Scientist: What surface does this antibody Fv cover on its target, UniProt Q0ATU2?

The target sequence is: MLDKKARIRTSREYRNVFEKGKRLSGRFLIIYYVENALDNNRFGFITNKKIGMAVIRNRIKRQLRAIVREYQGQVKNKHDIVLVARAGIGKSSFEGMEKDYIAIMKKAGLFARNANKID

The starting Fv is: VH: QVQLVQSGAEVKKPGASVKVSCKASGYTFTSYDINWVRQATGQGLEWMGWMNPDSGHTGYAQKFQGRVTMTRNTSISTAYMELSSLRSEDTAVYYCARDLGYDSGEFYFDYWGQGTTVTVSS VL: QSVLTQPPSVSAAPGQKVTISCSGSSSNIGSNYVSWYQQLPGTAPKLLIYDNNKRPSGIPDRFSGSKSGTSATLGITGLQTGDEADYYCGTWDSSLSAGYVFGGGTKLTVL

In silico complex, binder last:
């Protein structure tokens, strides 16, 4: 999965992103993002009760982690990024979440210009 | 069936502002971003920015930062582009266009408005 | 200024073939899919090719697209006088000022 260093872990770290970061909404996702003082990126994931029951929320969280892992080599370094699932995400497919993530990350300017060589 | 219908031609003086509207029909307005693209007479296409009608979030081309504001009214499925501090170089046809980025993960404009001519002259 | 370079003009006779090049960089064509737009005289642009080589419904198969490295190509076979238009490539640019970029445009004349 994501490396331990690539995870947002504490409430303080999450709060910093929400309070100081920029926000961008897609169809199924909202991202919050802020520069960090590290040499790497960190990712956080939030699903709330409006998404559905715990088994559904856990499935969505696993799918989002898989998407982030697949594209993490393309993300500009030094950012803390929190993905928040929107209420309608339960109606999406894995491919739909993936395409939404790609679009949001491009519009946020978070994909690196030289990441095109990573498959 | 998808249509983007823009407001009529405008003539403005330098220093003024212009607000162009783009009314969408034939699809769920809040599902796709609206982009604005301009074209000066005899010149190429110039991208100005995108606007998300659901959230109201925007991303502007650096050239227009501080002068452009893109907004919407979801109750009438209408997007707006306002350009301030107009100069003669802003004389152009202004287009709205729908992007399918959230469906595809790639950006392209599948439907375009008919264009709005803005003339800036003394 | 756009970093996508197109020839300013191309021409050929009816029935012939032409190609229109679009040259970019690793931050745009090298990292993102390319689209092509046709602009007939006095009209708004129309999507012609998306995802490098796919045609929207209603676009005939004599229009084709390809991408190699940091370059893209629009191909038009069986030229008709109605193909006389300006053609633009476009793609996302992932550089420091992320945004959409167009090529400078190519005027096609059918002689």
């Amino acid at each position: 999965m994501l490396d331990k260093k690539a995870r947002i872990r504490t409430s303080r770290e999450y709060r910093n992103v929400f309070e100081k970061g920029k926000r961008l909404s897609g169809r199924f996702l909202i991202i919050y993002y802020v520069e960090n003082a590290l040499d790497n990126n960190r990712f956080g994931f939030i699903t709330n009760k409006k998404i559905g029951m715990a088994v559904i929320r856990n499935r969505i969280k696993r799918q989002l982690r898989a998407i982030v892992r697949e594209y993490q080599g393309q993300v500009k370094n030094k950012h803390d990024i929190v993905l928040v699932a929107r209420a309608g995400i339960g109606k999406s497919s894995f491919e739909g979440m993936e395409k939404d993530y790609i679009a949001i990350m491009k519009k946020a300017g978070l994909f690196a210009r030289n990441a095109n060589k990573i498959d | 069936q998808v249509q983007l219908v823009q407001s009529g031609a405008e003539v403005k003086k330098p220093g003024a502002s212009v607000k162009v509207s783009c009314k969408a029909s034939g699809y769920t307005f809040t599902s796709y971003d609206i982009n604005w693209v301009r074209q000066a007479t005899g010149q190429g296409l110039e991208w100005m920015g995108w606007m998300n009608p659901d959230s109201g979030h925007t991303g502007y081309a650096q050239k227009f930062q501080g002068r452009v504001t893109m907004t919407r009214n979801t109750s009438i499925s209408t997007a707006y582009m306002e350009l301030s501090s107009l100069r003669s170089e802003d004389t152009a046809v202004y287009y709205c266009a729908r992007d399918l980025g959230y469906d595809s993960g790639e950006f392209y404009f599948d439907y375009w408005g008919q264009g709005t001519t803005v003339t800036v002259s003394s | 200024q756009s970093v996508l370079t197109q020839p300013p003009s191309v021409s050929a006779a009816p029935g012939q073939k032409v190609t229109i090049s679009c040259s970019g960089s690793s931050s745009n064509i090298g990292s993102n899919y390319v689209s092509w737009y046709q602009q007939l005289p006095g009209t708004a642009p129309k999507l012609l090719i998306y995802d490098n080589n796919k045609r929207p419904s209603g676009i005939p198969d004599r229009f084709s697209g390809s991408k190699s490295g940091t370059s893209a190509t629009l191909g038009i076979t069986g030229l008709q006088t109605g193909d006389e238009a300006d053609y633009y490539c476009g793609t996302w640019d992932s550089s420091l000022s992320a945004g959409y970029v167009f090529g400078g445009g190519t005027k096609l004349t059918v002689l």

Colleague: It covers a basic patch: the target's strand and loop from Arg23 to Arg27, nearby Arg86, and a helix bearing Lys106 and Lys107, with the loop beyond. Fv residues are marked VH or VL and numbered sequentially along each chain. Every structure and outcome here is computed, not measured.

Scientist: What happens with VH H57D and VH E106T? VH His57 rests against target Arg23 and Leu24, and VH Glu106 pairs with target Lys106.

Colleague: Predicted binding is slightly stronger, so this mutant becomes the parent. VH Asp57 keeps the Leu24 contact and hydrogen-bonds to the target's Ser25 backbone, while VH Thr106 only grazes Lys106. The new bond may outweigh the lost salt bridge, though the swaps aren't separated.

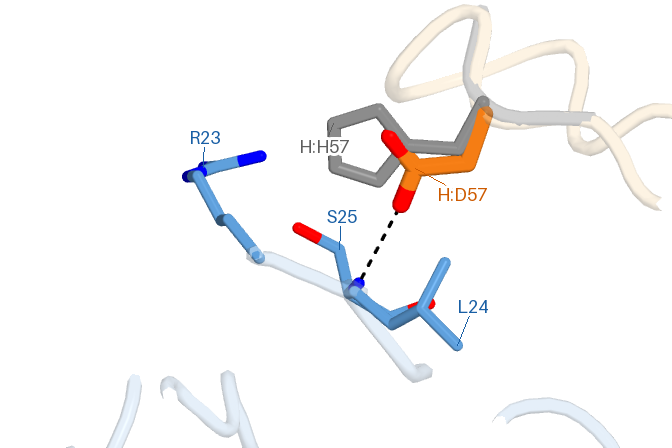
VH H57D beside target Arg23, Leu24 and Ser25, with the old side chain gray, the new one orange and the target blue. Each close-up shows one of several predicted models, with close polar atoms joined by dashes; the text goes by what most predictions agree on, which may be fewer bonds.

Scientist: And VH G59T with VH T106E? VH Gly59 has no stable contact, and VH Thr106 grazes target Lys106.

Colleague: Predicted binding is about the same, and the parent stays. VH Thr59 brushes target Lys107, and VH Glu106 regains its salt bridge, which brings no evident gain in this pairing.

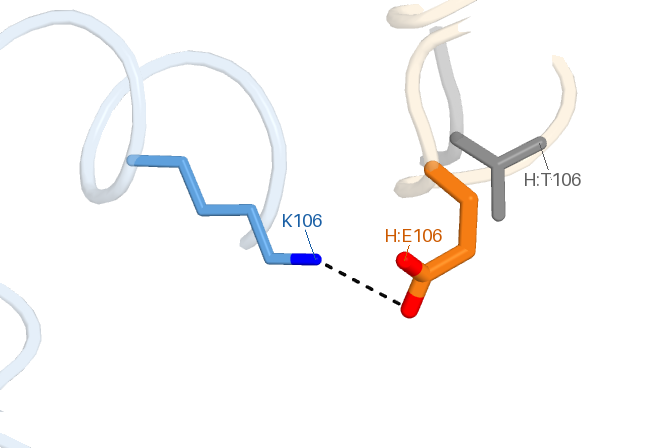
VH T106E beside target Lys106.

Scientist: What about VH W50Y and VH D54E? The tryptophan lies against target Leu24 and Lys107, and the aspartate pairs with target Arg86.

Colleague: The calculation strongly disfavors this mutant and cannot place it reliably. A smaller ring may cover the leucine and the lysine's hydrocarbon stem poorly, or a longer acid may misalign with Arg86.

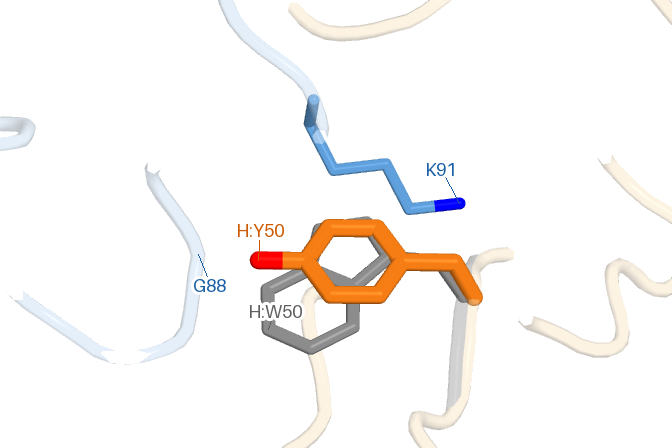
VH W50Y with target Gly88 and Lys91, the old binder overlaid on the new pose.

Scientist: How do VH N52H and VH T106E fare? VH Asn52 hydrogen-bonds to the target's Ser25 backbone, and VH Thr106 skims target Lys106.

Colleague: Predicted binding is far weaker, with no trustworthy binding geometry. Since VH Glu106 is tolerated elsewhere, suspicion falls on the histidine, whose ring may not fit where the amide meets the strand.

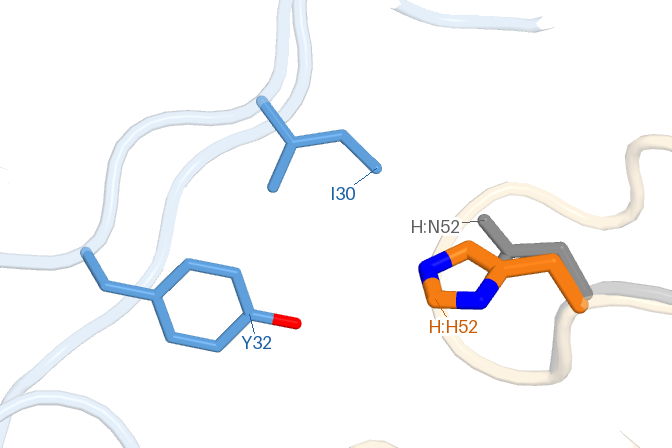
VH N52H with target Ile30 and Tyr32, the old binder overlaid on the new pose.

Scientist: Suppose VH T106E comes with VL S94T. VH Thr106 skims target Lys106, and VL Ser94 brushes target Phe111 and Ala112.

Colleague: That slightly outperforms the parent in silico and replaces it. VH Glu106 forms salt bridges with target Lys106 and Lys117, and VL Thr94 hydrogen-bonds to the Ala112 backbone. Either could supply the gain.

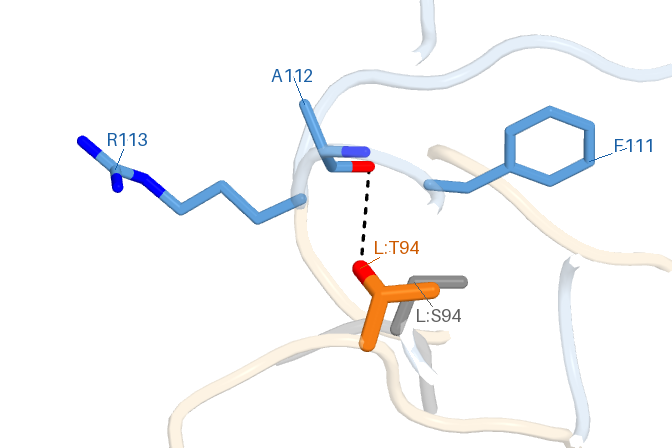
VL S94T beside target Phe111, Ala112 and Arg113.

Scientist: What of VH L100V, VL S31Y and VL T94D? VH Leu100 lacks a stable contact, VL Ser31 sits against target Asn114, and VL Thr94 bonds to target Ala112.

Colleague: Together they are predicted to impair binding severely, and the placement becomes uncertain. A bulky tyrosine or a new charge might disturb the fit along the target's loop, but no dependable contacts settle it.

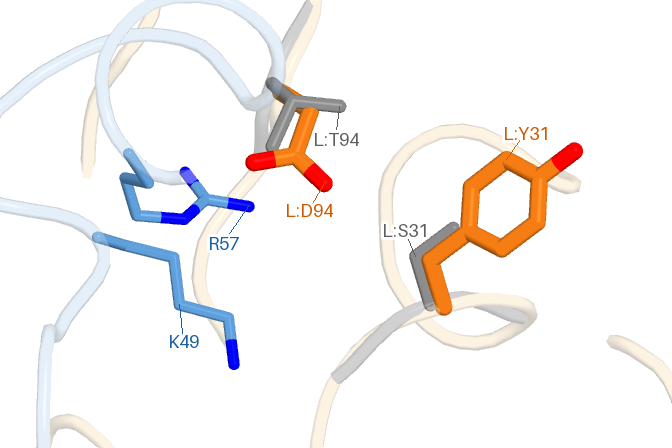
VL T94D and VL S31Y with target Lys49 and Arg57, the old binder overlaid on the new pose.

Scientist: And VH G59S with VL T94S? The glycine has no lasting contact, while the threonine bonds to the target's Ala112 backbone.

Colleague: The calculation sees little difference, so the parent remains. VH Ser59 also finds no partner, and VL Ser94 just brushes target Lys76 and Phe111. The Ala112 bond seems dispensable here.

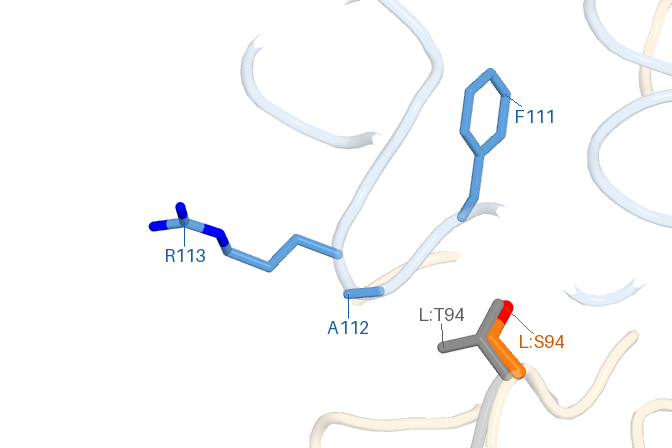
VL T94S beside target Phe111, Ala112 and Arg113.

Scientist: What if VL T94S accompanies VH Y32W? VL Thr94 holds that same bond, and VH Tyr32 grazes target Arg27.

Colleague: Predicted binding is weaker. VH Trp32 presses against Arg27, and the VH Ser31 backbone loses its hydrogen bond to that arginine. VL Ser94 skims the target's loop. Given its tolerance in the previous mutant, the larger ring is the likelier problem.

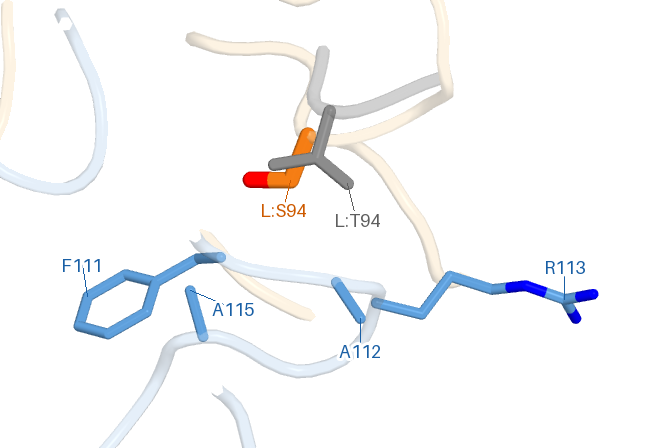
VL T94S beside target Phe111, Ala112, Arg113 and Ala115.

Scientist: How about VH S31N with VL T94S? The VH Ser31 backbone bonds to target Arg27, and VL Thr94 to target Ala112.

Colleague: It roughly ties in silico and isn't kept. VH Asn31 preserves the Arg27 bond, plausibly because that needs only the main chain. VL Ser94 lightly meets target Lys76 and Phe111.

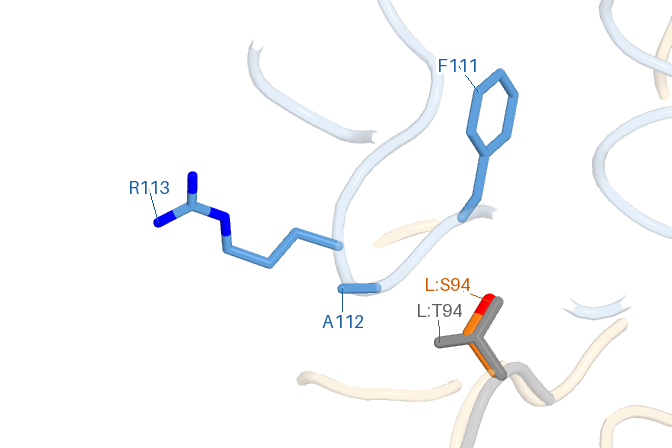
VL T94S near target Phe111, Ala112 and Arg113.

Scientist: What do VL N32D and VL T94H do? The asparagine hydrogen-bonds to target Lys106, and the threonine to target Ala112.

Colleague: They are predicted to improve binding slightly, giving a new parent. VL Asp32 forms a salt bridge with Lys106 and contacts target Asn114. VL His94 nestles against target Lys106, Phe111, Ala112 and Arg113, bonds to the Phe111 backbone, and bonds through its own backbone to target Lys76.

Nearby, VL Ser31 gains contact with Arg113 and a main-chain bond with Asn114, while VL Tyr33 bonds to target Asn116. Charge pairing and fuller coverage of the loop may both contribute.

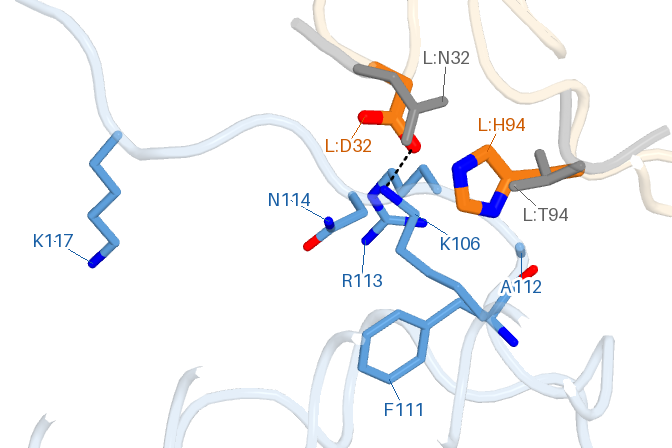
VL T94H and VL N32D among target Lys106, Phe111, Ala112, Arg113 and Asn114.

Scientist: Consider VH D54Q, VH S104Y, VL D32W and VL H94Q. The aspartates pair with target Arg86 and Lys106 respectively, the serine grazes target Lys99, and the histidine lies along the target's loop.

Colleague: This mutant underperforms by a wide margin in silico, and its pose is unreliable. Removing acids while adding large rings probably suits this basic surface poorly, but no single swap can be blamed.

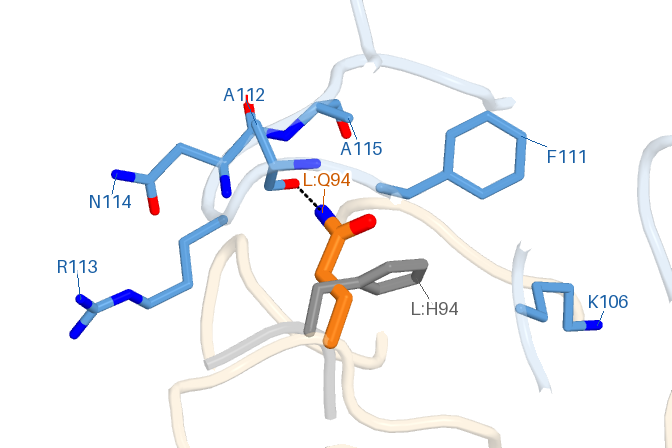
VL H94Q with target Lys106 and Phe111 through Ala115.

Scientist: And VH L100S, VL H94S and VL L96Y? VH Leu100 has no stable partner, VL His94 covers the loop, and VL Leu96 grazes target Lys76.

Colleague: Predicted binding hardly moves, and the parent stands. VH Ser100 stays unengaged, VL Tyr96 grazes Lys76, and VL Ser94 contacts target Arg113 and bonds to its backbone. VL Ser31, Tyr33 and Ser95 lose their bonds to target Asn114, Asn116 and Lys76. The contacts don't explain why this costs so little.

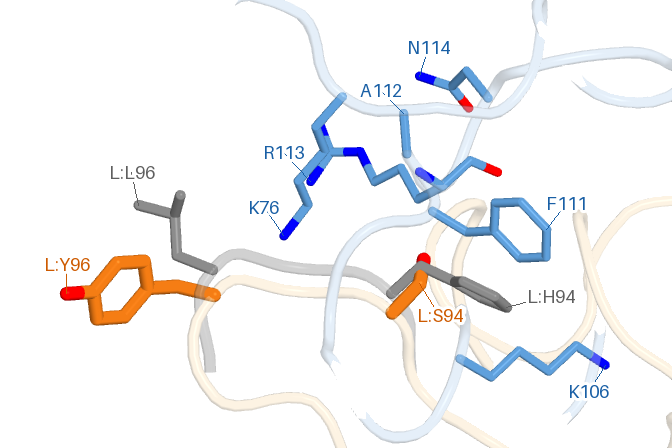
VL H94S and VL L96Y with target Lys76, Lys106, Phe111 and Arg113.

Scientist: What follows from VL D32W and VL Y33T? The aspartate engages target Lys106 and Asn114, and the tyrosine bonds to target Asn116.

Colleague: The pair is disfavored by the calculation. VL Trp32 leans on target Lys106 and Phe111 without a salt bridge, and VL Thr33 loses touch. VH Tyr102 and VL Ser31 gain bonds to target Lys107 and Asn114, but stop resting against target Arg27 and Arg113, and VH Phe107 leaves target Ala103. Lost polar contacts and a shifted fit may both matter.

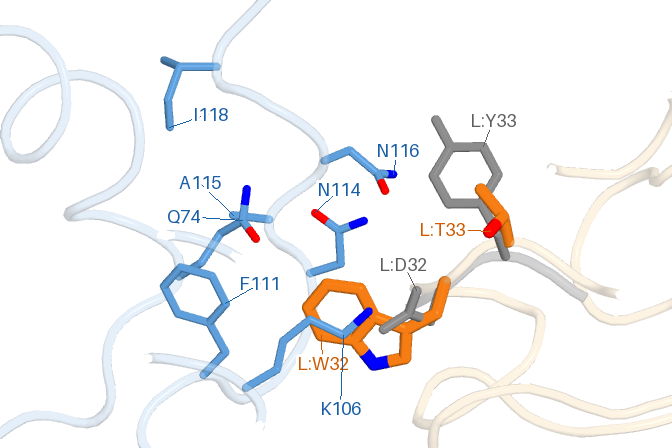
VL D32W and VL Y33T with target Lys106, Phe111, Asn114 and Asn116.

Scientist: Take VH L100S with VL S31A, D32N and L96V. VH Leu100 is unengaged, VL Ser31 meets target Arg113 and Asn114, VL Asp32 pairs with target Lys106, and VL Leu96 grazes target Lys76.

Colleague: The calculation slightly favors this mutant, which becomes the parent. VL Asn32 hydrogen-bonds to Lys106, the other new residues make no lasting contact, and VL His94 and Ser95 lose their backbone bonds to Lys76. The gain isn't evident from the contacts.

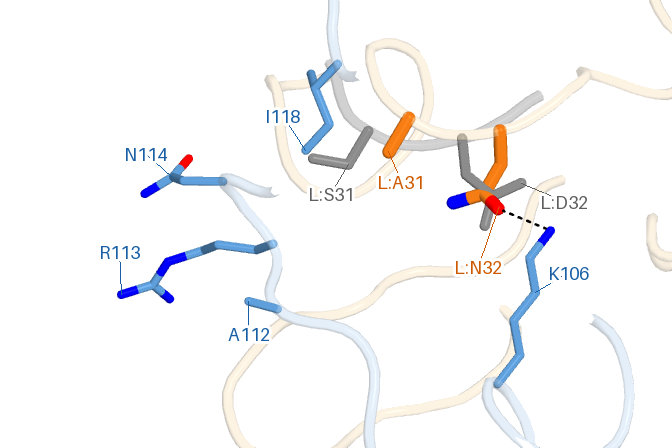
VL S31A and VL D32N with target Lys106, Arg113 and Asn114.

Scientist: What about VH Y108F, VL H94S and VL V96L? Only the histidine has stable contacts, against target Lys106 and Phe111.

Colleague: Predicted binding is slightly weaker. VH Phe108 remains unengaged, VL Ser94 skims target Lys76, Phe111 and Ala112, and VL Leu96 brushes Lys76. Losing the histidine's packing might matter, but serine is tolerated in another mutant, so the accompanying swaps may contribute.

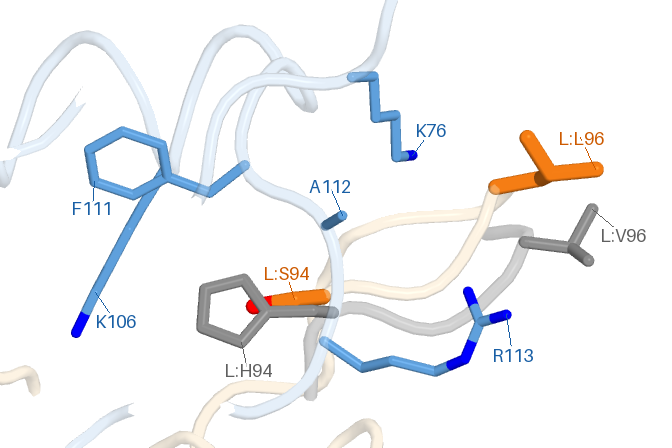
VL H94S and VL V96L with target Lys76, Lys106 and Phe111.

Scientist: And VL H94S with VL V96I? Again the histidine meets target Lys106 and Phe111, and the valine has no steady partner.

Colleague: This one is about level in silico, leaving the parent in place. VL Ser94 makes the same light contacts, and VL Ile96 makes no stable ones. The histidine ring appears optional.

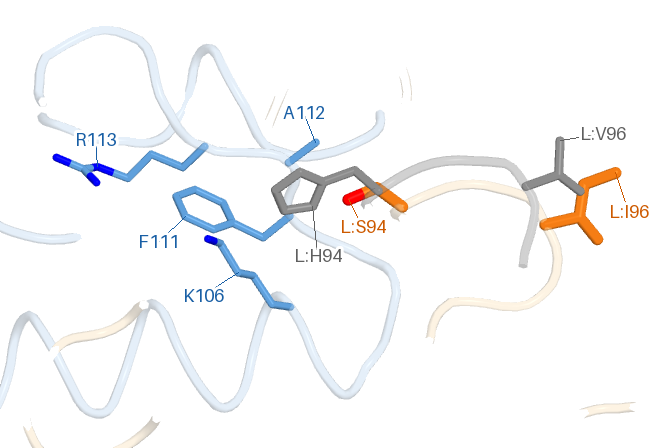
VL H94S and VL V96I with target Lys106, Phe111, Ala112 and Arg113.

Scientist: How do VH S31G, VL N32D and VL H94S compare? The serine's backbone bonds to target Arg27, the asparagine bonds to target Lys106, and the histidine meets target Lys106 and Phe111.

Colleague: Predicted binding is essentially unchanged, so the parent stays. VH Gly31 keeps the Arg27 bond, VL Asp32 pairs with Lys106, and VL Ser94 bonds to the target's Ala112 backbone. VH Tyr102 and VL Ala31 gain backbone bonds to target Arg27 and Ala115, while VH Phe107 leaves target Ala103 and Lys106. Gains and losses may cancel.

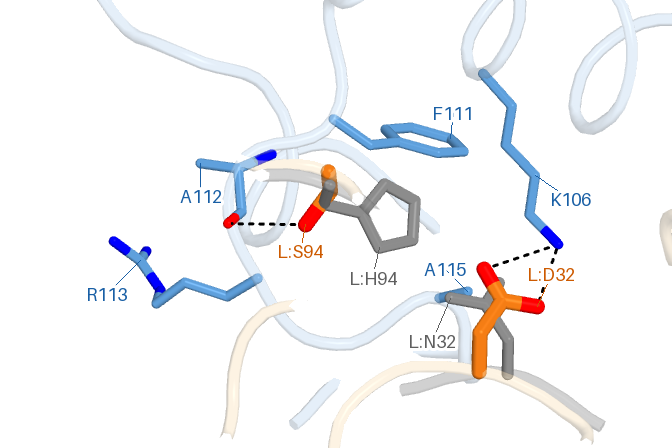
VL H94S and VL N32D with target Lys106, Phe111, Ala112 and Ala115.

Scientist: Which design comes out best overall?

Colleague: The current parent, carrying VH H57D and L100S with VL S31A, S94H and L96V. Each step is slight, yet its predicted binding is far stronger than the starting Fv's, and its interface is modelled with confidence.

Its sequence is: VH: QVQLVQSGAEVKKPGASVKVSCKASGYTFTSYDINWVRQATGQGLEWMGWMNPDSGDTGYAQKFQGRVTMTRNTSISTAYMELSSLRSEDTAVYYCARDSGYDSGEFYFDYWGQGTTVTVSS VL: QSVLTQPPSVSAAPGQKVTISCSGSSSNIGANYVSWYQQLPGTAPKLLIYDNNKRPSGIPDRFSGSKSGTSATLGITGLQTGDEADYYCGTWDHSVSAGYVFGGGTKLTVL

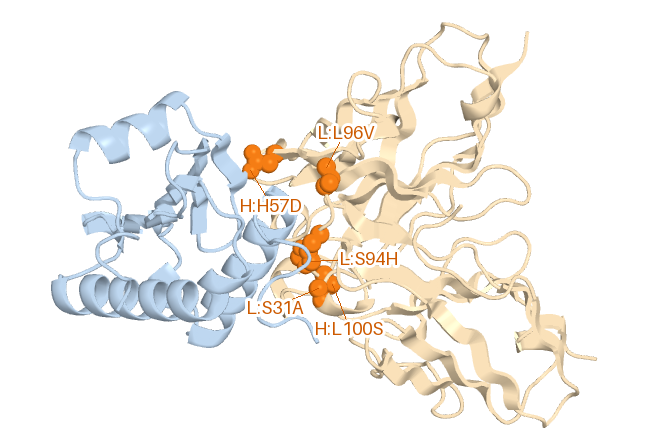
The whole final complex, with the target pale blue, the binder pale orange and side chains that differ from the start as orange spheres.

Scientist: So what does this target want from a binder?

Colleague: The predictions favor acids facing its basic residues: VH Asp33 and Asp99 at target Lys107, VH Asp54 at Arg86, VH Asp103 at Arg27, and VH Asp57, which pairs with Arg23 in the final model. Aromatics supply the packing, with VH Trp50, Tyr102 and Phe107 and VL Trp92 spread over target Leu24, Arg27, Ala103 and the helix lysines. Most of these are never swapped, so their importance is inferred from contacts.

Compact polar side chains at VH 52 and 57 suit the target's Ser25 backbone, and asparagine or aspartate at VL 32 suits target Lys106, where the salt bridge from VH Glu106 seems optional. VH 31 accepts serine, asparagine or glycine, and VL 94 accepts histidine, threonine or serine.

The predictions disfavor mutants that disturb VH Trp50, Asn52 or Asp54, or put larger rings at VH 32, VL 31 or VL 32, though each of those swaps comes alongside others.